Scientist: A protein surface rich in amides and carboxylates is already well served by water, so a binder must repay the cost of displacing it. That is the problem at this site on the bacterial 23S rRNA (guanosine-2'-O-)-methyltransferase RlmB.

The target sequence is: MSENIYGIHAVSAFLNNAPERLIEVYALKGRDDKRLQPLLNELHRLGITIQFVNRQTLDKKAEGEVHQGIMARVQPAKELNEADLDTLLQNQSNPLLLVLDGVTDPHNLGACLRTADAAGVCAVIVPKDKSAQLTAIARKVACGAAEVVPLIRVTNLARTLRELQQKHNIWVVGTAGEATNTLYQTQLTGGLALVMGAEGEGMRRLTREHCDQLISIPMAGSVSSLNVSVATGVCLFEIVRQRLA

The starting minibinder, of 71 residues, is: DAALMARRNALLREWIQNRKRFREHGYSDEVERIRLLLKAFDRAGHDSARKRRLADEIQQGLAETEAAVNQ

The predicted pose of the binder on its target:
Amino acid sequence: MSENIYGIHAVSAFLNNAPERLIEVYALKGRDDKRLQPLLNELHRLGITIQFVNRQTLDKKAEGEVHQGIMARVQPAKELNEADLDTLLQNQSNPLLLVLDGVTDPHNLGACLRTADAAGVCAVIVPKDKSAQLTAIARKVACGAAEVVPLIRVTNLARTLRELQQKHNIWVVGTAGEATNTLYQTQLTGGLALVMGAEGEGMRRLTREHCDQLISIPMAGSVSSLNVSVATGVCLFEIVRQRLA
Amino acid sequence: DAALMARRNALLREWIQNRKRFREHGYSDEVERIRLLLKAFDRAGHDSARKRRLADEIQQGLAETEAAVNQ
């Protein structure tokens, strides 16, 4: 039930954003690291248990992960669901949401969370099935964004898209290589949910059918698709550009 | 076709701006019909004549719903 996180930045992000989830911390004995010492002092001030261990023990507990002299055991985040999404959206006039359908690689999830935070996405929505878990790898790649951006897991993505459309007045835009309108040809303002699918396969058919609009990213070369996290960045930051205009 | 896309974007903007108010006044079916017309426009491919007919229908739907709300 508990999870492990590794490294000064990840532990600091937890301390700053969700200190109540820190169960215990393992730190390297005898290290006088300028970055590490302030973190240890704050953990101690908050009464969080620190176990000082030697390098061999810390390396073993980290199971090959790069730890920078510190790791923590944390309570898993409460899983956010459809009701949490409704609550989050209640006072949002122009929410920006990211929906990931079929993204199963934790590296891609982490990168998408990082990009979502940077673009001002207020929540990331994934189906419970065929989705990456928020593993230590995903959290590391997210560079703290996993602790800030709400990740909503839903049982029925098509139903959730309909509710976004009808209850929350959100325009649902999906990406598909066969779309005749490009990202740059259409208005992407107002309350909006961007739907990204898996590399190669794209989004599931039912998900695509529930999108209000499909867009493509123009490709000038021989490849027909981008890595999902790169495509997410391209789309989200065009949306940001239009919202700032 | 650039003029047609510009027209579509203007109609979409109008629908986005008004759909909440239309629903609150009891015109949710009309909002849904216009959404489906916008979706059909997007999926008409290179059929410019069909896109023009859809744009006319969307424009008329928005105008009729606006008039109904204001009565």

Colleague: All structures and outcomes here are computed, not measured. Each step is compared with the reference, the best design so far. Initially that is the starting design, which has no reliable placement on the target, so its contacts are unknown.

Scientist: What happens with W15F and R19Y, in the binder's first helix?

Colleague: The prediction is about level, and neither change is kept. Phe15 rests on the target's Trp171, while Tyr19 lies against the target's Asn169 and hydrogen-bonds to its backbone. These contacts bring no clear advantage.

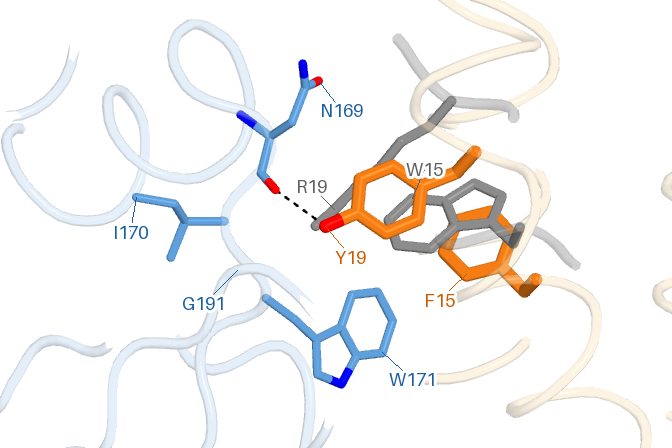
R19Y and W15F near target Asn169 and Trp171, with old side chains gray, new ones orange and target residues blue. Each close-up shows one of several predicted models, with close polar atoms joined by dashes; the text counts only contacts that most of the models share.

Scientist: And R23A in the first helix, with D42G in the second?

Colleague: That pair comes out behind, still without a dependable pose. Both changes remove charged groups, and glycine can weaken a helix, but their effects cannot be separated.

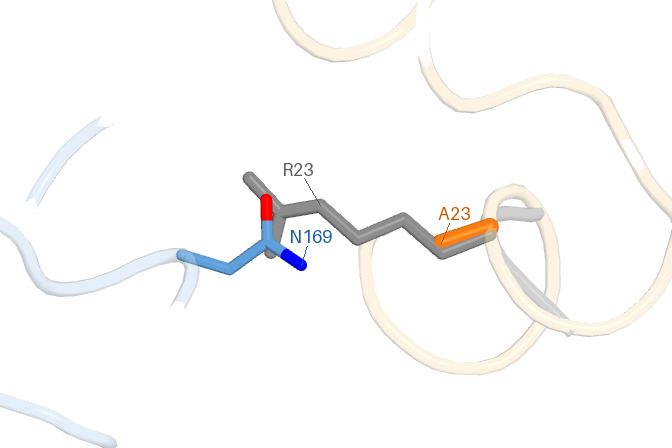
R23A near target Asn169, with the old binder laid onto the new pose.

Scientist: What about M5S in the first helix and G45Q in a loop?

Colleague: The calculation disfavors them. The binder gives up a hydrophobic side chain and a flexible glycine, but its placement stays uncertain, so no contact explains the result.

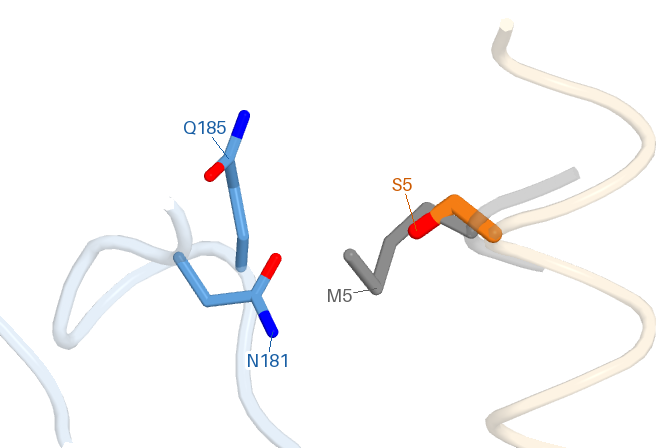
M5S near target Asn181 and Gln185.

Scientist: How does K39N, in the second helix, fare?

Colleague: Predicted affinity is lower, and the pose remains unresolved. Losing lysine's reach or charge may matter, as may asparagine's poorer fit to a helix.

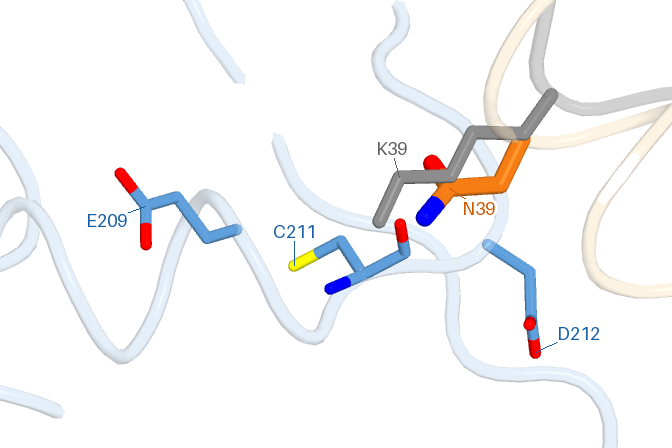
K39N near target Glu209, Cys211 and Asp212.

Scientist: And N9S, in the first helix?

Colleague: It falls behind in the prediction. Serine is shorter and lacks the amide, though without a trustworthy pose I cannot identify a lost bond.

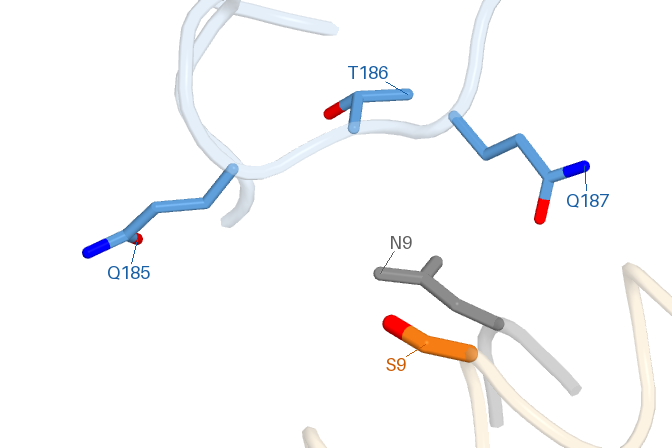
N9S near target Gln185, Thr186 and Gln187.

Scientist: What of R13F in the first helix, with G45T in the loop?

Colleague: They are disfavored by the calculation, so the starting design remains the reference. No reliable contacts emerge to explain why.

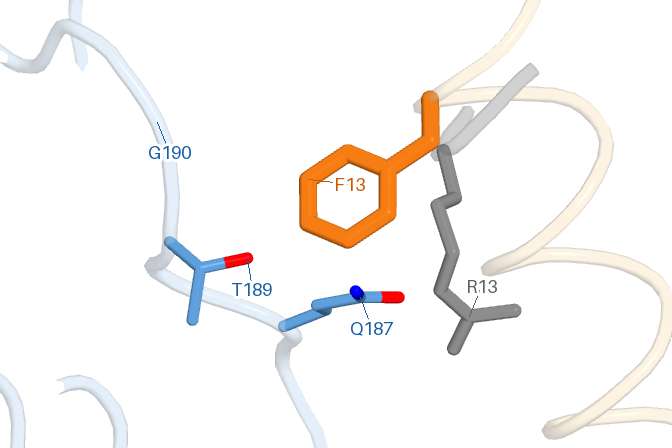
R13F near target Gln187, Thr189 and Gly190.

Scientist: What do R8Y and R13E do to the first helix?

Colleague: Predicted affinity is far higher, and both enter the reference, which now has a defined pose. Glu13 hydrogen-bonds to the target's Gln187 and Thr189 and leans on Gln187. Tyr8 only grazes the target's Trp171 and Gln213. The new bonds, the aromatic ring or the reduced positive charge could help, but this step isolates neither change.

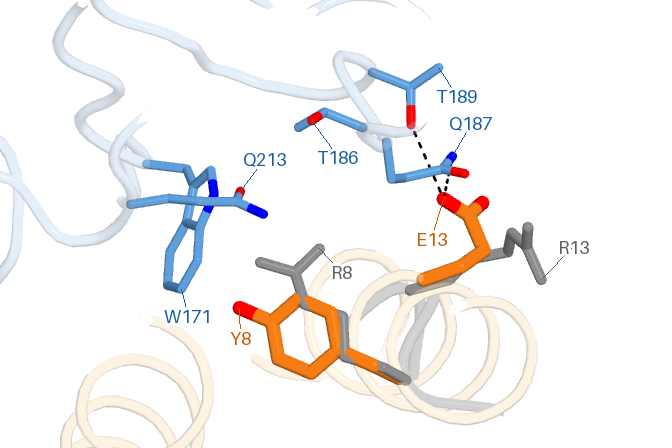
R8Y and R13E near target Trp171, Gln187, Thr189 and Gln213.

Scientist: In that pose, binder Asn9 hydrogen-bonds to the backbone of target Gln185. What does N9Q do?

Colleague: It comes out far behind in the prediction. Gln9 merely brushes target Gln185, Thr186 and Gln187, although binder Arg23 gains a bond to the backbone of target Gln166. The extra methylene probably carries the amide out of bonding position.

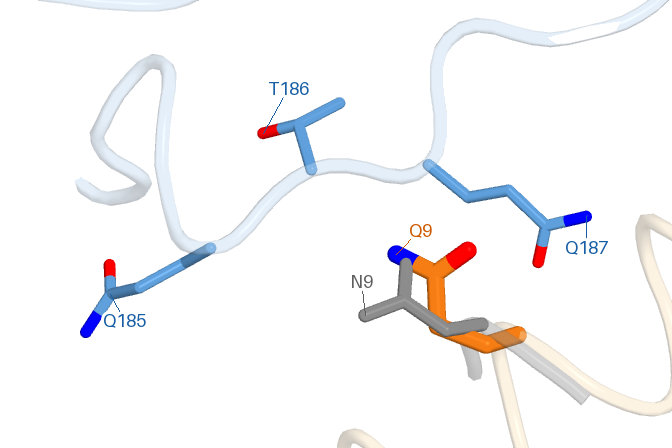
N9Q near target Gln185, Thr186 and Gln187.

Scientist: And N9T, replacing the same backbone-bonding asparagine?

Colleague: Predicted affinity is lower, so Asn9 stays. Thr9 loses the bond and only skims target Gln187. With serine, glutamine and threonine all disfavored, the position seems to need an amide at asparagine's length.

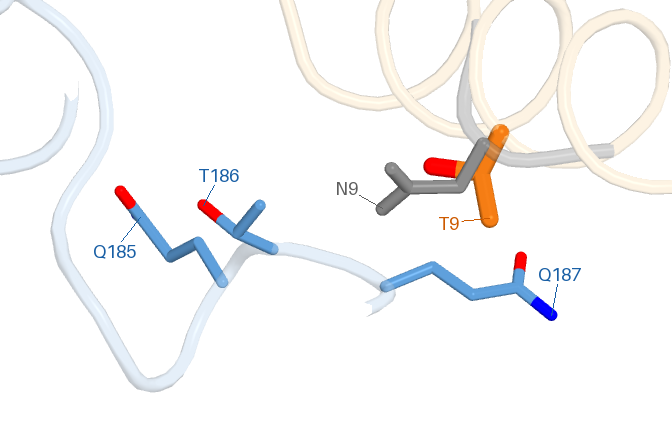
N9T near target Gln185, Thr186 and Gln187.

Scientist: In the binder's second helix, Arg35 lies against target Gln165 and forms a salt bridge with Asp212. Binder Lys39 also touches Asp212 and bonds to the backbone of target Glu209. What about R35L with K39Q?

Colleague: The calculation strongly disfavors them, and the binder loses its reliable placement. Positive side chains probably suit this acidic patch, though the loss cannot be assigned to either change alone.

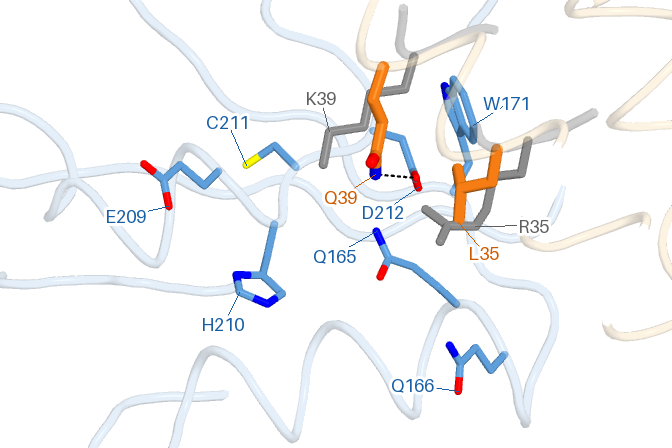
R35L and K39Q near target Gln165, Glu209 and Asp212.

Scientist: On the same helix, Leu38 rests on target Trp171, while Asp42 touches target Gln213 and hydrogen-bonds to Asn181 and the Leu214 backbone. How do L38Y and D42N fare?

Colleague: Predicted affinity is far lower, and no convincing pose remains. Tyrosine may be too bulky beside the tryptophan, or neutral asparagine may accept hydrogen bonds less well than the carboxylate. Both could contribute.

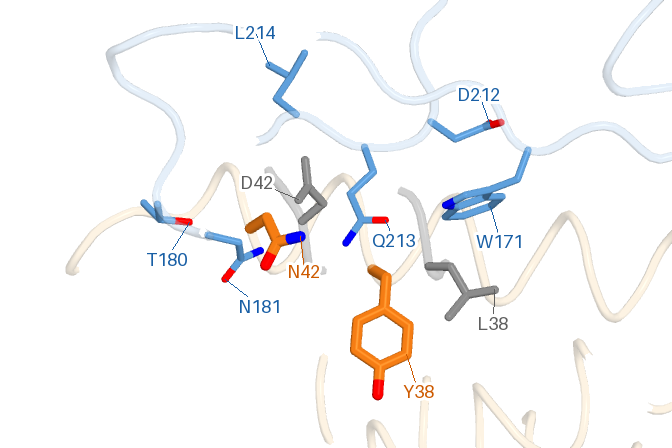
D42N and L38Y near target Trp171, Asn181 and Leu214, with the variant laid onto the earlier design's pose.

Scientist: Binder Trp15 sits against target Trp171. What does W15F do by itself?

Colleague: It comes out ahead in the prediction and joins the reference. Phe15 keeps that contact, while binder Asp42 loses its bond to target Asn181. The smaller ring may fit more comfortably, but the contacts alone do not explain the gain. Its earlier, level result involves Tyr19 and a different reference.

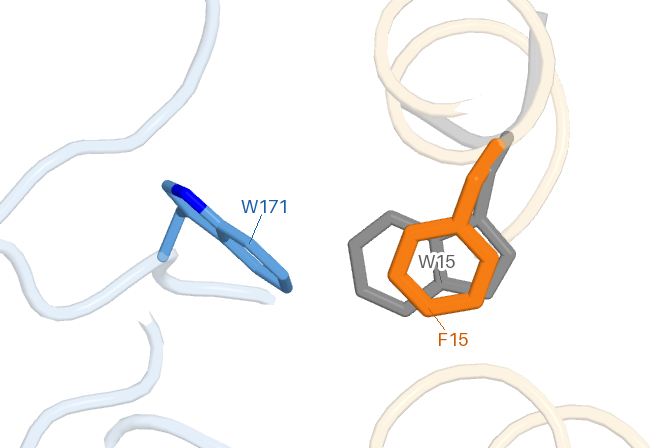
W15F beside target Trp171.

Scientist: Binder Arg23 lies along target Gln166 and hydrogen-bonds to Asn169 and the backbones of Gln165 and Gln166. What follows from R23E?

Colleague: Predicted affinity is about unchanged, and the reference stands. Glu23 retains only the bond to Asn169. Meanwhile binder Arg19 leaves the target's Ile170 and Asn169 backbone to bond with the Gln165 backbone and Asn169 side chain. It may be covering for the missing arginine.

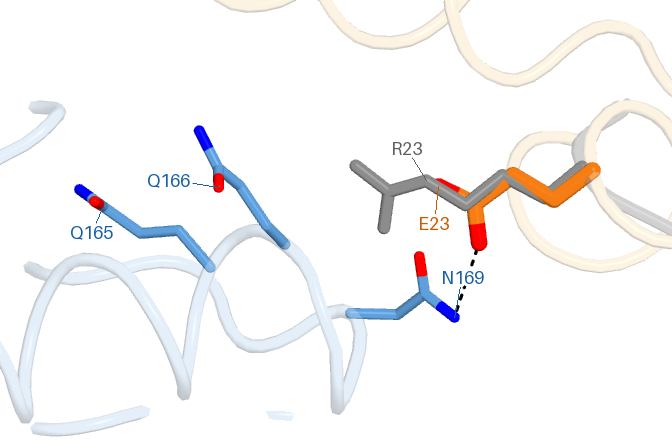
R23E near target Gln165, Gln166 and Asn169.

Scientist: Binder Glu13 now simply rests on target Gln187. Binder Arg19 touches target Asn169 and Ile170 and bonds to the backbones of Asn169 and Gly191. What about E13R with R19M?

Colleague: The pair is favored by the calculation and carried forward. The restored Arg13 still meets Gln187, and Met19 lies on Asn169. Binder Asn9, Ile16 and Lys20 gain packing against target Gln187, Trp171 and Asn169, respectively. Binder Tyr8 loses its packing on target Gln213, and binder Glu32 its bond to target Gln166. Closer seating of the first helix may outweigh the lost bonds, but neither change can take sole credit.

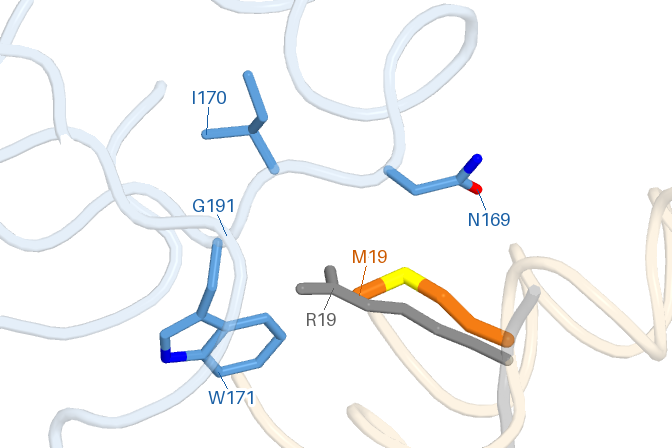
R19M near target Asn169, Ile170, Trp171 and Gly191.

Scientist: With binder Ile16 now against target Trp171, what does I16Q do?

Colleague: The designs come out about even, so Ile16 stays. Gln16 hydrogen-bonds to target Gln187 and the Thr189 backbone, and binder Tyr8 returns to target Gln213. The polar bonds may roughly repay the lost hydrophobic contact and the cost of shedding water.

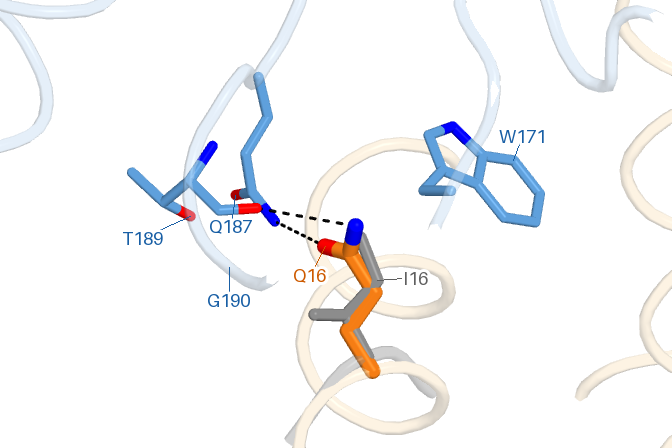
I16Q near target Trp171, Gln187 and Thr189.

Scientist: And F15M, replacing the binder's ring against target Trp171?

Colleague: The calculation has no clear preference, and Phe15 is retained. Met15 also meets Trp171, as binder Met19 and Arg35 now do, and binder Tyr8 bonds to target Gln213. Binder Arg35 and Lys39 lose packing on target Gln165 and Asp212, respectively. A fitting hydrophobic side chain seems sufficient here, even without a ring.

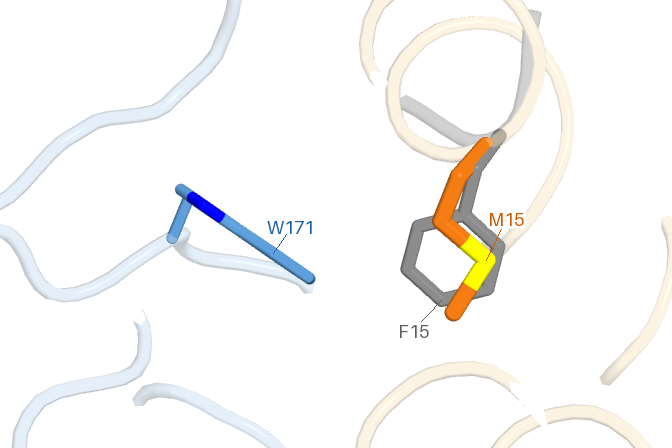
F15M beside target Trp171.

Scientist: What does R23E do in this reference, where Arg23 still bonds to target Asn169 and the Gln165 and Gln166 backbones?

Colleague: Here predicted affinity is lower, and the change is dropped. Glu23 again keeps only the Asn169 bond, and binder Lys20 loses its packing on that residue. New bonds from binder Tyr8 to target Gln213 and binder Arg35 to the target's Ile170 backbone apparently fall short. Glutamate cannot donate to backbone carbonyls, and Met19 cannot fill in as Arg19 could. That plausibly explains the differing outcomes, though binder position 13 differs too.

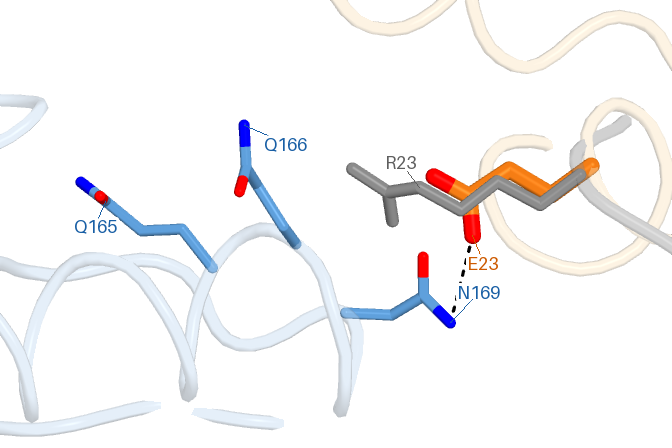
R23E near target Gln165, Gln166 and Asn169.

Scientist: Leu12, in the binder's first helix, contacts target Trp171, and binder Lys39 still touches target Asp212 and bonds to the Glu209 backbone. How do L12Y and K39I fare?

Colleague: They come out far behind in the prediction. Tyr12 lies against target Trp171 and Gln187, while Ile39 touches Asp212 but cannot make the backbone bond. Binder Arg35 shifts its packing from target Gln165 to Trp171, and binder Arg43 comes off target Leu214. Every variant replacing Lys39 is disfavored, which suggests its long, charged side chain matters, but crowding by tyrosine may contribute here.

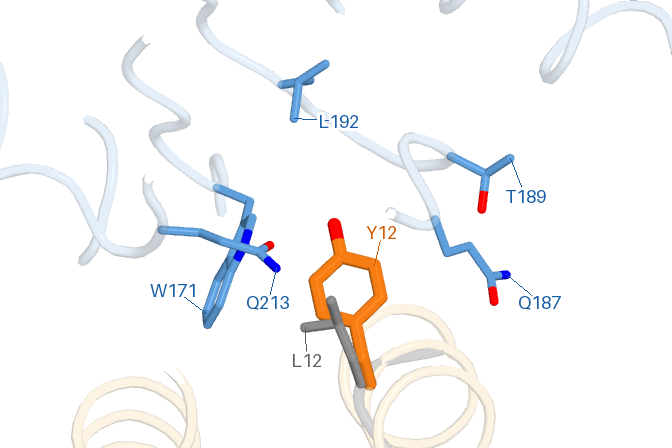
L12Y near target Trp171, Gln187 and Gln213.

Scientist: Which design is best overall?

Colleague: It is the reference carrying R8Y, W15F and R19M, with position 13 back to arginine. Its predicted affinity is far higher than the starting design's, and its interface is modelled with confidence.

Its sequence is: DAALMARYNALLREFIQNMKRFREHGYSDEVERIRLLLKAFDRAGHDSARKRRLADEIQQGLAETEAAVNQ

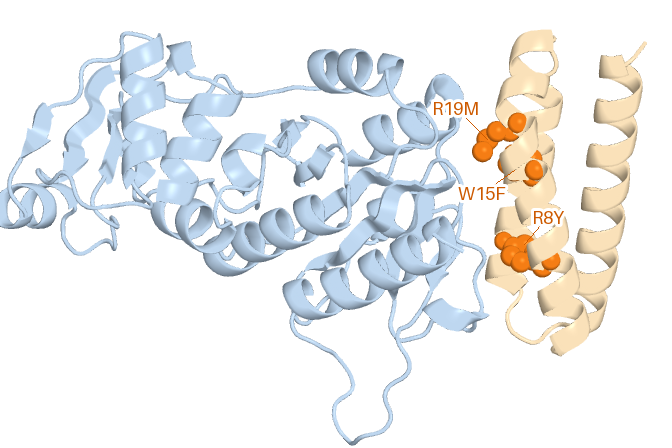
The whole final complex, with the target pale blue, the binder pale orange and side chains that differ from the start as orange spheres.

Scientist: So what does this target want from a binder?

Colleague: The predictions favor moderately sized hydrophobic side chains around the target's Trp171, supplied by binder Leu12, Phe15, Ile16 and Leu38. Methionine serves about as well at 15, and glutamine at 16 can trade packing for hydrogen bonds. Tyr8 and Met19 belong to favored pairs, but their individual contributions are unknown.

Around that center, the predictions favor polar groups that reach the target's backbone. Binder Asn9 offers a short amide to target Gln185 and Gln187, and binder Arg23 a long donor to target Gln165 and Gln166. On the second helix, positive Arg35 and Lys39 face the target's acidic patch around Asp212, Asp42 bonds to target Asn181 and the Leu214 backbone, and Arg43, never varied, reaches the backbones of target Arg208 and Cys211.

The calculation argues against replacing binder Asn9 or Lys39, and against glutamate at 23 without an arginine at 19. Tyrosine at 12 or 38 and loss of charge at 35 or 42 also look risky, although that evidence comes only from paired changes.